A cysteine, the only one in the chain, sat in a loop at the edge of this site on a metal-sulfur cluster assembly factor from Bacteroidota. The binder was a nanobody, numbered here sequentially, as is the target. Every structure and outcome below was computed, and none was confirmed by experiment.

Target: METKAPDTLERVLETLKYIIDPEIGINIVDLGLVYKVTAEEERIYIELTLTTKGCPMSGTITTATQQILKRMFPTHGIEVELVWWPMWSPELITDEGRRQLDKM

Starting nanobody: QVQLQESGGGLVQPGGSLRLSCAASGSISNIDIMGWYRQTPGNQRELVATITSGGSTRYADSLKGRFTISRENAENTVYLQMNSLKPEDTAIYYCKYVEFGYYSSLYKYWGQGTQVTVSS

Predicted starting complex, target first:
């Protein structure tokens, strides 16, 4: 049995947990806002959503996501896209996100 | 602009059952979480159970199997079925309504509470 170092995908997912929705106070992974992560040799592609459409914070969260990923993965091209399908719902919140939300 | 109407509390003997109801009215979103919390004097409110608009439930670990949360979305009403009640379940039970609003805002509303007393 071998233990391997975290691959790029795992490192990307851990990095995304540093991004906090400023209104809710829970990271975007635990809110279920990360729809897709593609980690290729020279490219990282992220699909994000938000809890509601038309949110003025959409630029803030996408910019923060690009900035932290460019810093942590300087040899990769970083693409972050906002998507609205499928529509977000509370069922997408992780068990940890629910634990935090319920305590608020 | 959300009002919560709680009902179903009262006095019951140990081992008995009660069913709490909470109807939400006003400007109701279909993207919400409803739930029940309880509070004893001198303590913080504690989670009892929550349920999302899609039906996903969560319970406090300490209440295993005795309490069941459910909801009727057409009436925006949440229920708490409490079975095998013990004196330690004596508390004020509060309904909570949480909605995810425009601009990623989180709106939280509390009911006035309904007293549950388990005593012989």
């Amino acid at each position: 049995m071998e233990t391997k170092a975290p691959d790029t995908l795992e490192r990307v997912l851990e990095t995304l947990k540093y991004i906090i929705d400023p209104e809710i106070g829970i990271n975007i992974v635990d809110l279920g806002l990360v729809y897709k992560v593609t980690a290729e040799e020279e490219r990282i592609y992220i699909e994000l959503t938000l809890t509601t459409k038309g949110c003025p914070m959409s630029g803030t969260i996408t910019t923060a996501t690009q900035q932290i990923l460019k810093r942590m993965f300087p040899t990769h091209g970083i693409e972050v896209e906002l998507v609205w399908w499928p529509m977000w719902s509370p069922e997408l919140i992780t068990d940890e996100g629910r634990r935090q939300l319920d305590k608020m | 602009q959300v009002q919560l109407q709680e009902s179903g509390g009262g006095l019951v003997q140990p081992g008995g059952s009660l069913r709490l109801s909470c109807a939400a009215s006003g400007s109701i979103s279909n993207i919400d979480i409803m739930g029940w919390y309880r509070q004893t004097p001198g303590n913080q409110r504690e989670l009892v159970a929550t349920i999302t608009s899609g039906g996903s439930t969560r319970y406090a670990d300490s209440l295993k199997g005795r309490f069941t949360i459910s909801r009727e979305n057409a009436e925006n009403t949440v229920y708490l079925q409490m079975n095998s009640l013990k004196p330690e379940d004596t508390a004020i039970y509060y309904c909570k309504y949480v909605e995810f609003g425009y601009y990623s805002s989180l709106y939280k509303y509390w009911g006035q509470g309904t007293q549950v007393t388990v005593s012989s």

The nanobody's CDR1 lay against target W88 and P90, while CDR2 faced the charged helical residues E91, R98 and D102. CDR3 reached from target I24 and L101 to the loop carrying C55. Each round modified the incumbent, the best design so far, and swaps always name binder residues.

The first round made V98→L in CDR3, where valine had no consistent target contact. The change increased predicted affinity, and the variant became the incumbent. Leucine packed against target L101, probably because its extra carbon brought it within reach, and binder R58 gained a salt bridge to target D95.

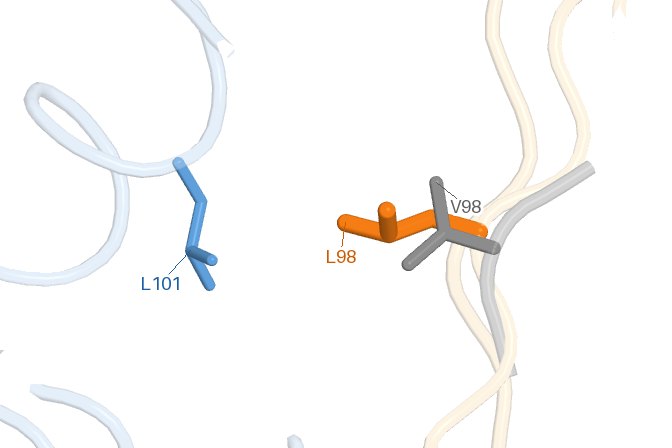
V98→L beside target L101, with the old side chain gray, the new one orange and target residues blue. Only one of the repeated predictions is pictured each time, with dashes for its possible hydrogen bonds; the text goes by what most predictions agree on, which may be fewer bonds.

D32→K reversed the charge of a CDR1 residue that only grazed target P90. In the model, it disfavored complex formation. Lysine made equally little contact, so the contacts left the loss unexplained.

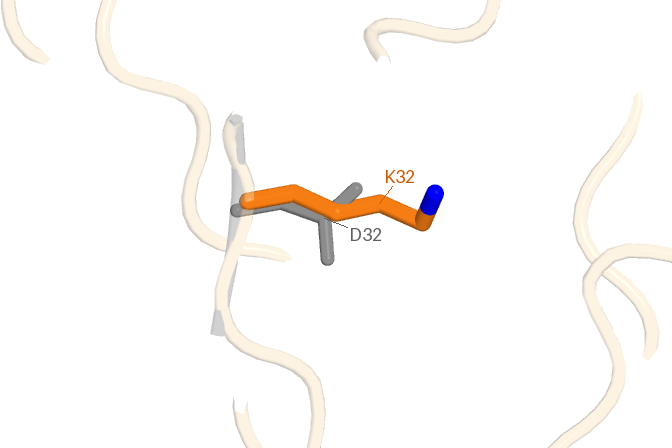
D32→K, with no target residue close enough to draw.

Next came G54→K + S104→G. The CDR2 glycine's backbone had hydrogen-bonded to target E91, and the CDR3 serine had bonded to target T51 and T52. This variant was predicted to engage the target more strongly and became the incumbent. Lysine kept the backbone bond and packed against E91, while glycine made little contact. Binder F100 reached target I93, and binder Y102 and S105 bonded to target T52 and E23, respectively. Charge complementarity or a freer CDR3 may have helped, but neither swap was tested alone.

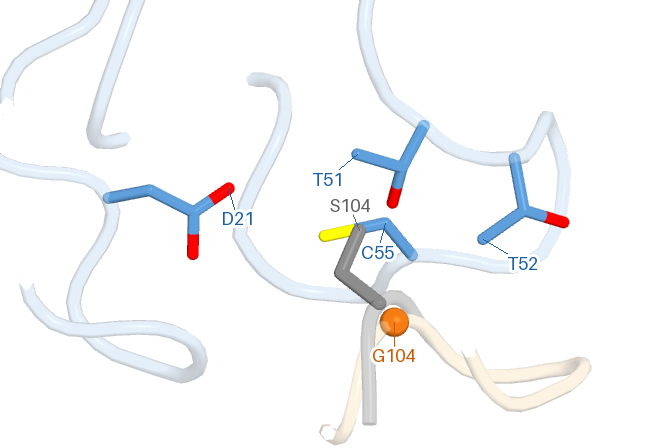
S104→G near target D21, T51, T52 and C55.

Y102→L replaced a CDR3 residue whose backbone bonded to target T52. It seemed to leave predicted affinity about where it was, and the incumbent stayed. Leucine kept the bond, which presumably did not need the ring.

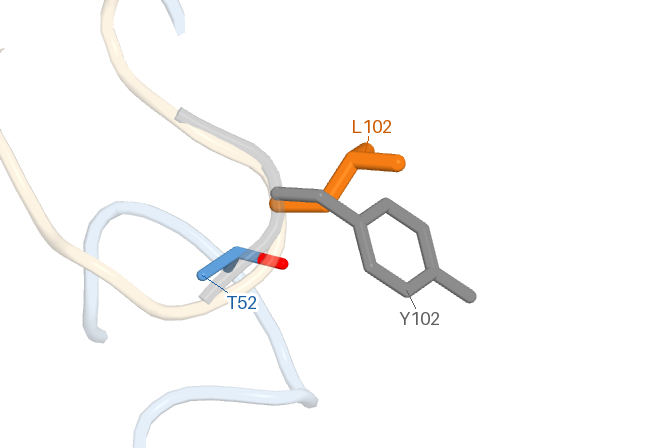
Y102→L beside target T52.

R58→H + G104→P altered a CDR2 arginine salt-bridged to target D95 and D102, and a glycine that brushed target E23, I24, T51 and T52. Together they sharply decreased predicted affinity. No reliable complex emerged. Histidine's shorter, mostly neutral side chain or proline's rigidity could have been responsible.

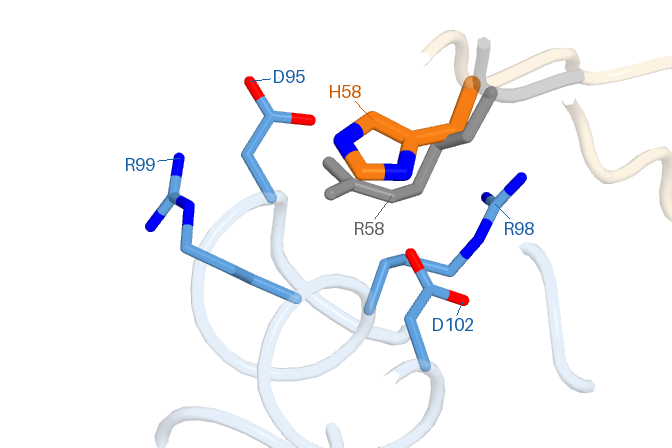
R58→H among target D95, R98, R99 and D102.

Y103→F removed the hydroxyl from a CDR3 ring resting on target G54. This likely disfavored the modelled complex. Phenylalanine made a backbone bond to target T52 but lost the packing, suggesting that the hydroxyl helped position the ring.

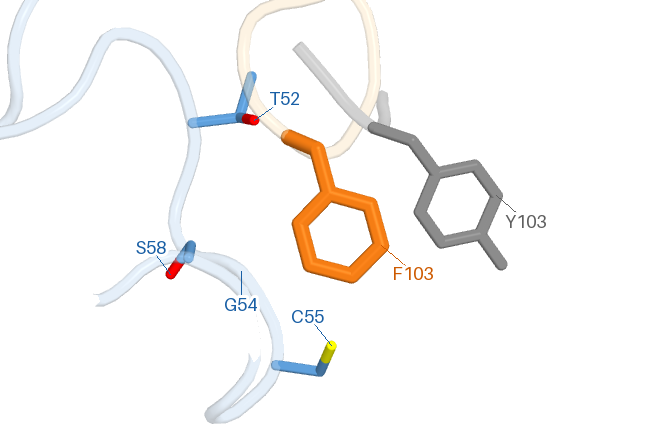
Y103→F near target T52, G54, C55 and S58.

D32→I returned to the aspartate at the fringe of target P90. The variant was expected to engage less strongly than the incumbent. Isoleucine packed against target W88 and P90, but binder I31 and I33 both left that proline. The new contact apparently came at its neighbors' expense.

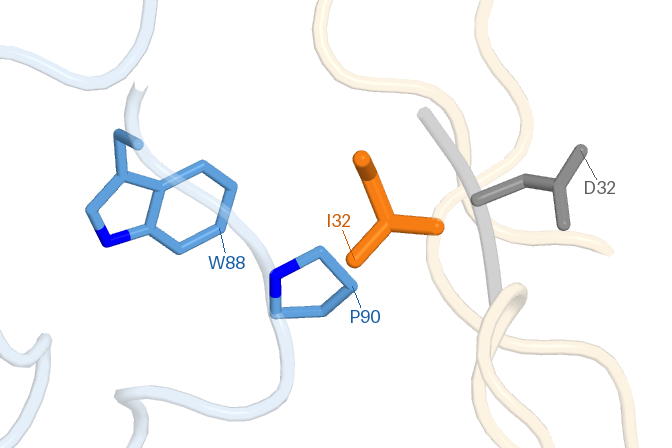
D32→I against target W88 and P90.

L98→R put a charge where leucine met target L101. It left computed affinity far lower, with no dependable docking arrangement. A long cation probably suited neither that nonpolar contact nor the nearby target R98.

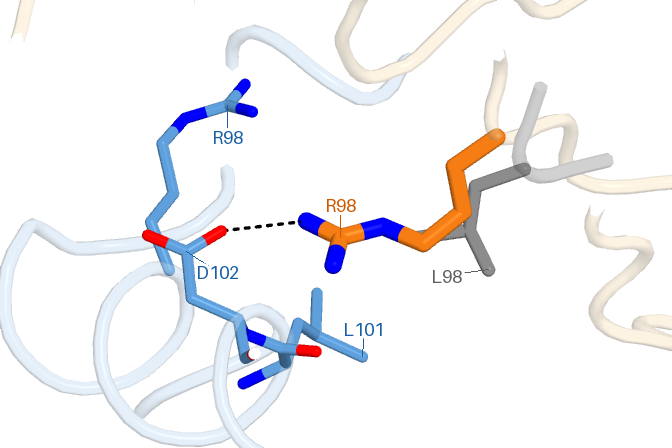
L98→R near target R98, L101 and D102.

T57→V + Y103→I changed a CDR2 threonine skimming target R98 and the tyrosine on target G54. The pair greatly decreased predicted affinity. Valine still made little contact, isoleucine packed on target P56 instead, and binder R58 lost its bridge to target D95. Losing tyrosine may have hurt again, though the swaps' effects could not be separated.

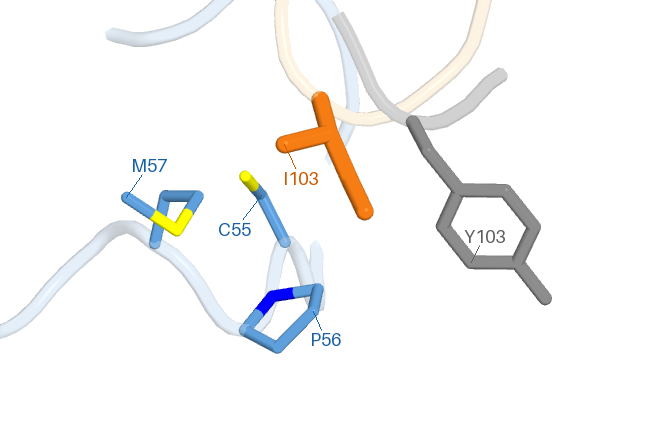
Y103→I near target C55, P56 and M57, with the old binder laid onto the new pose.

T52→R enlarged a CDR2 threonine that packed against and hydrogen-bonded to target E91. The model indicated that this strongly disfavored complex formation. Arginine formed a salt bridge with E91 but approached the like charge of target R98. Binder I31 and I33 left target P90, and binder R58 lost target D95. Bulk and repulsion plausibly outweighed the new bridge.

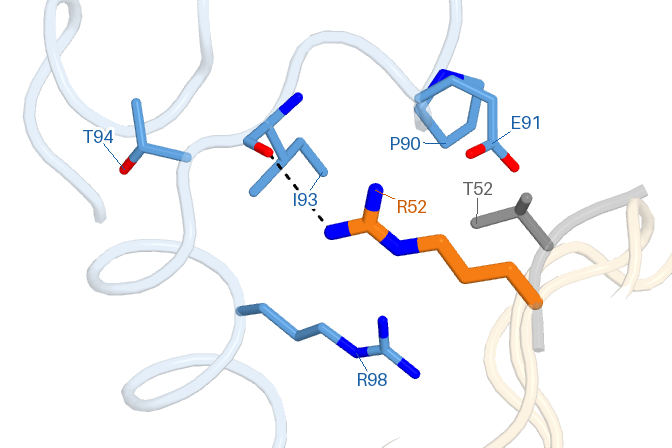
T52→R among target P90, E91, I93, T94 and R98.

L106→Y replaced the CDR3 leucine lying against target I24. The variant was predicted to engage far less strongly, and could not be placed with confidence. The larger, polar-tipped ring may not have fitted this hydrophobic spot.

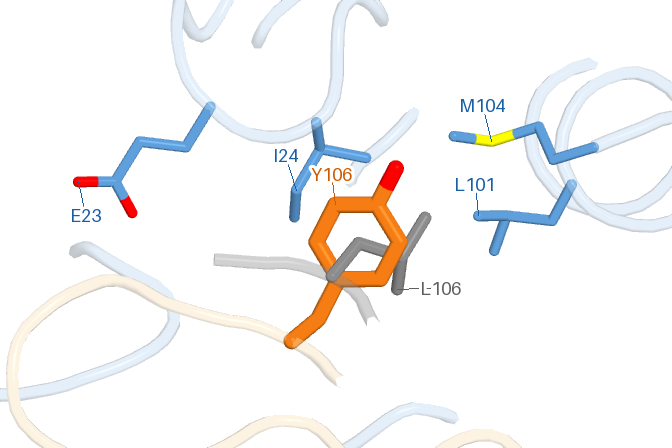
L106→Y near target E23, I24, L101 and M104.

F100→L + G104→L altered the CDR3 ring spanning target I24, W88, P90 and I93, along with the lightly touching glycine. Predicted affinity came out much lower. Binder L100 retained only W88, and binder L104 reached target D21 and L33. A poorly filled hydrophobic patch, a crowded loop, or both could account for this.

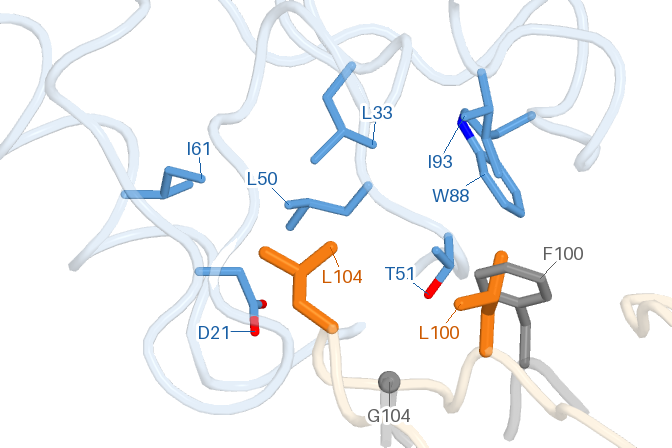
F100→L + G104→L near target D21, L33, L50, T51, I61, W88 and I93.

R58→G + F100→L removed the arginine bridging target D95 and D102 and the same broadly packed ring. The combination steeply decreased computed affinity and yielded no trustworthy complex. Both residues had been well connected, so either loss might have sufficed.

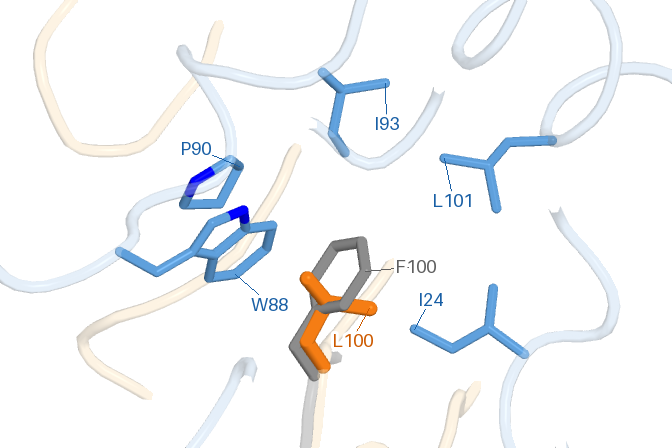
F100→L near target I24, W88, P90, I93 and L101.

D32→W put a large ring in place of the aspartate grazing target P90. It likely disfavored the modelled complex, and by a wide margin. Tryptophan packed on target P90, I93 and L101, yet binder I31 and I33 again lost the proline. As with isoleucine, added packing seemed to unseat CDR1.

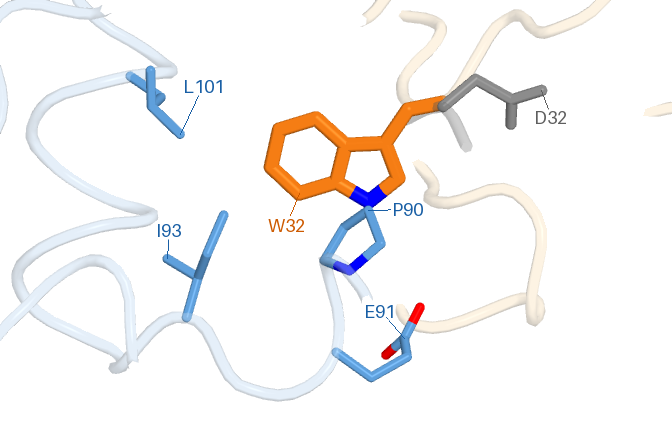
D32→W among target P90, E91, I93 and L101.

K54→R exchanged the lysine at target E91 for another cation. The variant was predicted to engage about as strongly as the incumbent, which was retained. Arginine preserved the packing and backbone bond, so either long, positive side chain appeared acceptable.

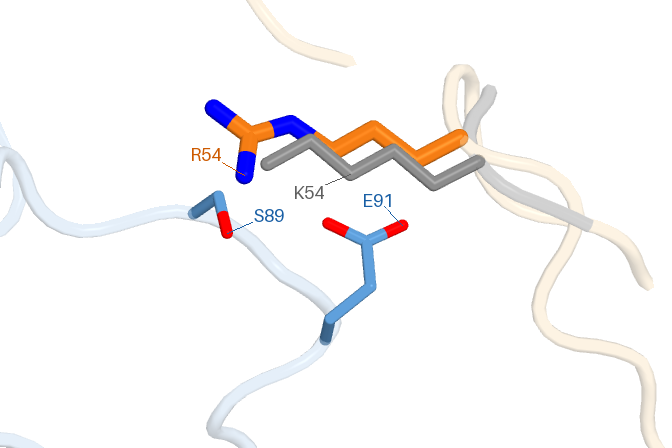
K54→R beside target S89 and E91.

G104→H added a ring where glycine had brushed target E23, I24, T51 and T52. It seemed to leave predicted affinity lower. Histidine bonded to target D21 and T51 and packed widely, including against C55, but binder Y102 and S105 lost their hydrogen bonds. Filling this space may have pushed the rest of the loop aside.

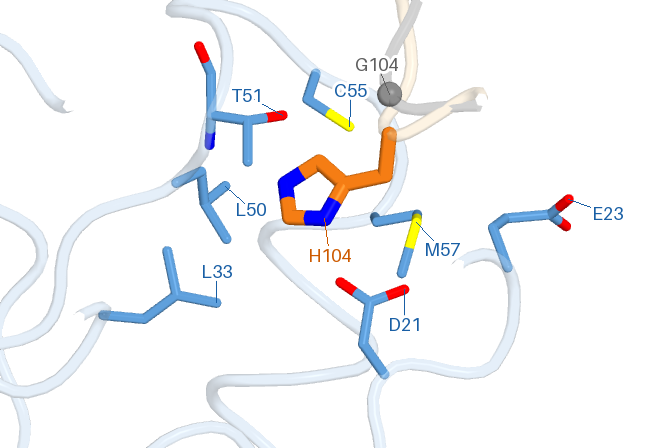
G104→H among target D21, E23, L33, L50, T51, C55 and M57.

L98→N replaced the leucine on target L101 with a polar residue of similar size. The change decreased predicted affinity. Asparagine held no lasting contact. Taken with valine and arginine, this suggested that the position needed both reach and nonpolar character.

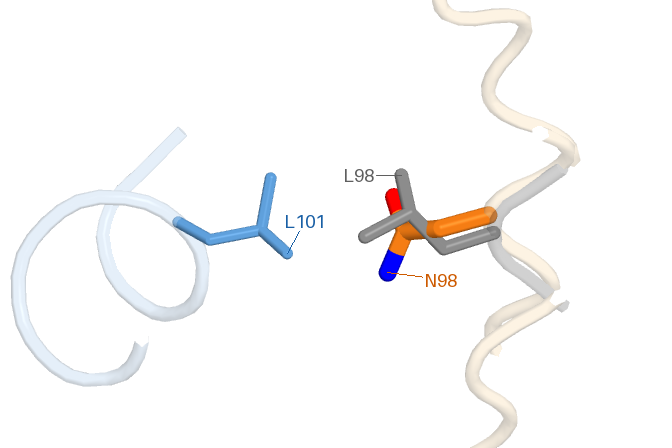
L98→N beside target L101.

G101→Q added a side chain to a CDR3 glycine that scarcely met target T52. In the model, it heavily disfavored complex formation. Glutamine gained no real contact, and binder F100 lost target I93. Glycine may have permitted a backbone shape that seated the neighboring ring.

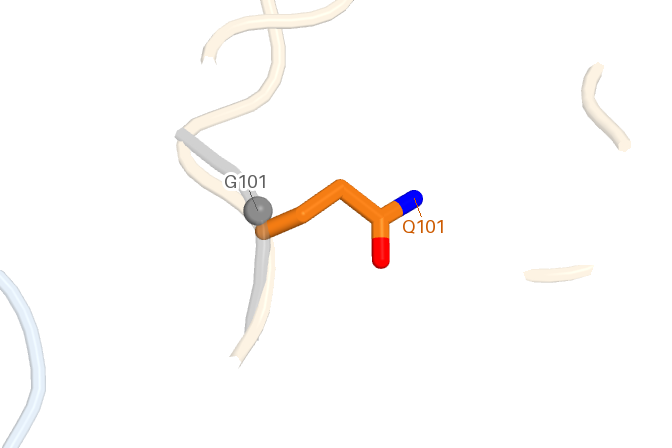
G101→Q, with no target residue near enough to show.

I31→V + T52→D changed the CDR1 isoleucine on target W88 and P90 and the threonine bonded to target E91. The variant was expected to engage far less strongly. Valine kept both partners. Aspartate bonded to the E91 backbone but sat near its negative charge, and binder S56 lost a bond to target R98. Repulsion was a plausible cause, though neither swap was isolated.

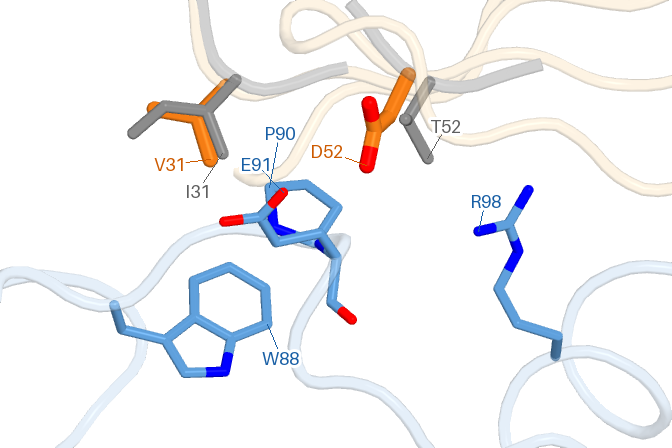
T52→D + I31→V near target W88, P90, E91 and R98.

The best design overall carried G54→K + V98→L + S104→G. It was predicted to bind far better than the starting nanobody, with moderate confidence in the modelled interface.

Final nanobody: QVQLQESGGGLVQPGGSLRLSCAASGSISNIDIMGWYRQTPGNQRELVATITSKGSTRYADSLKGRFTISRENAENTVYLQMNSLKPEDTAIYYCKYLEFGYYGSLYKYWGQGTQVTVSS

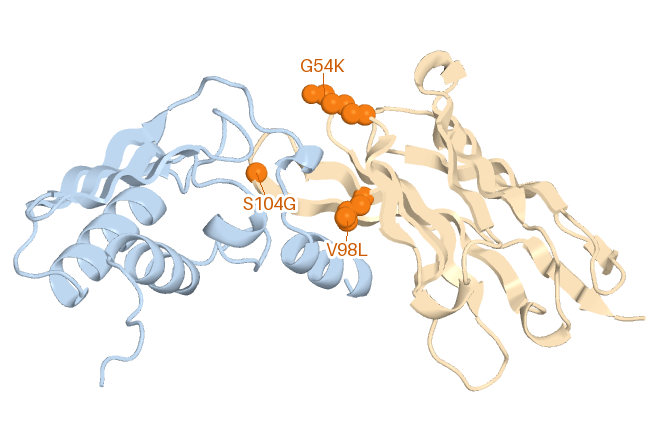
The final complex, with the target pale blue, the binder pale orange and side chains that differ from the start as orange spheres.

For this target, the predictions favored hydrophobic cover from the binder: leucine at 98 against target L101, leucine at 106 against target I24, and phenylalanine at 100 across target I24, W88, P90 and I93. On the charged face, they favored a small, neutral threonine at 52 and lysine or arginine at 54 beside target E91, with arginine at 58 bridging target D95 and D102. The evidence for binder F100 and R58 came only from contacts and paired swaps. Near the target's cysteine loop, the preferred binder residues were glycine at 101 and 104 and tyrosine at 103, while 102 tolerated leucine.

The predictions argued against replacing binder D32, putting charge at 52, making 98 polar, or adding bulk at 101, 104 or 106. New contacts tended not to pay when they displaced existing ones.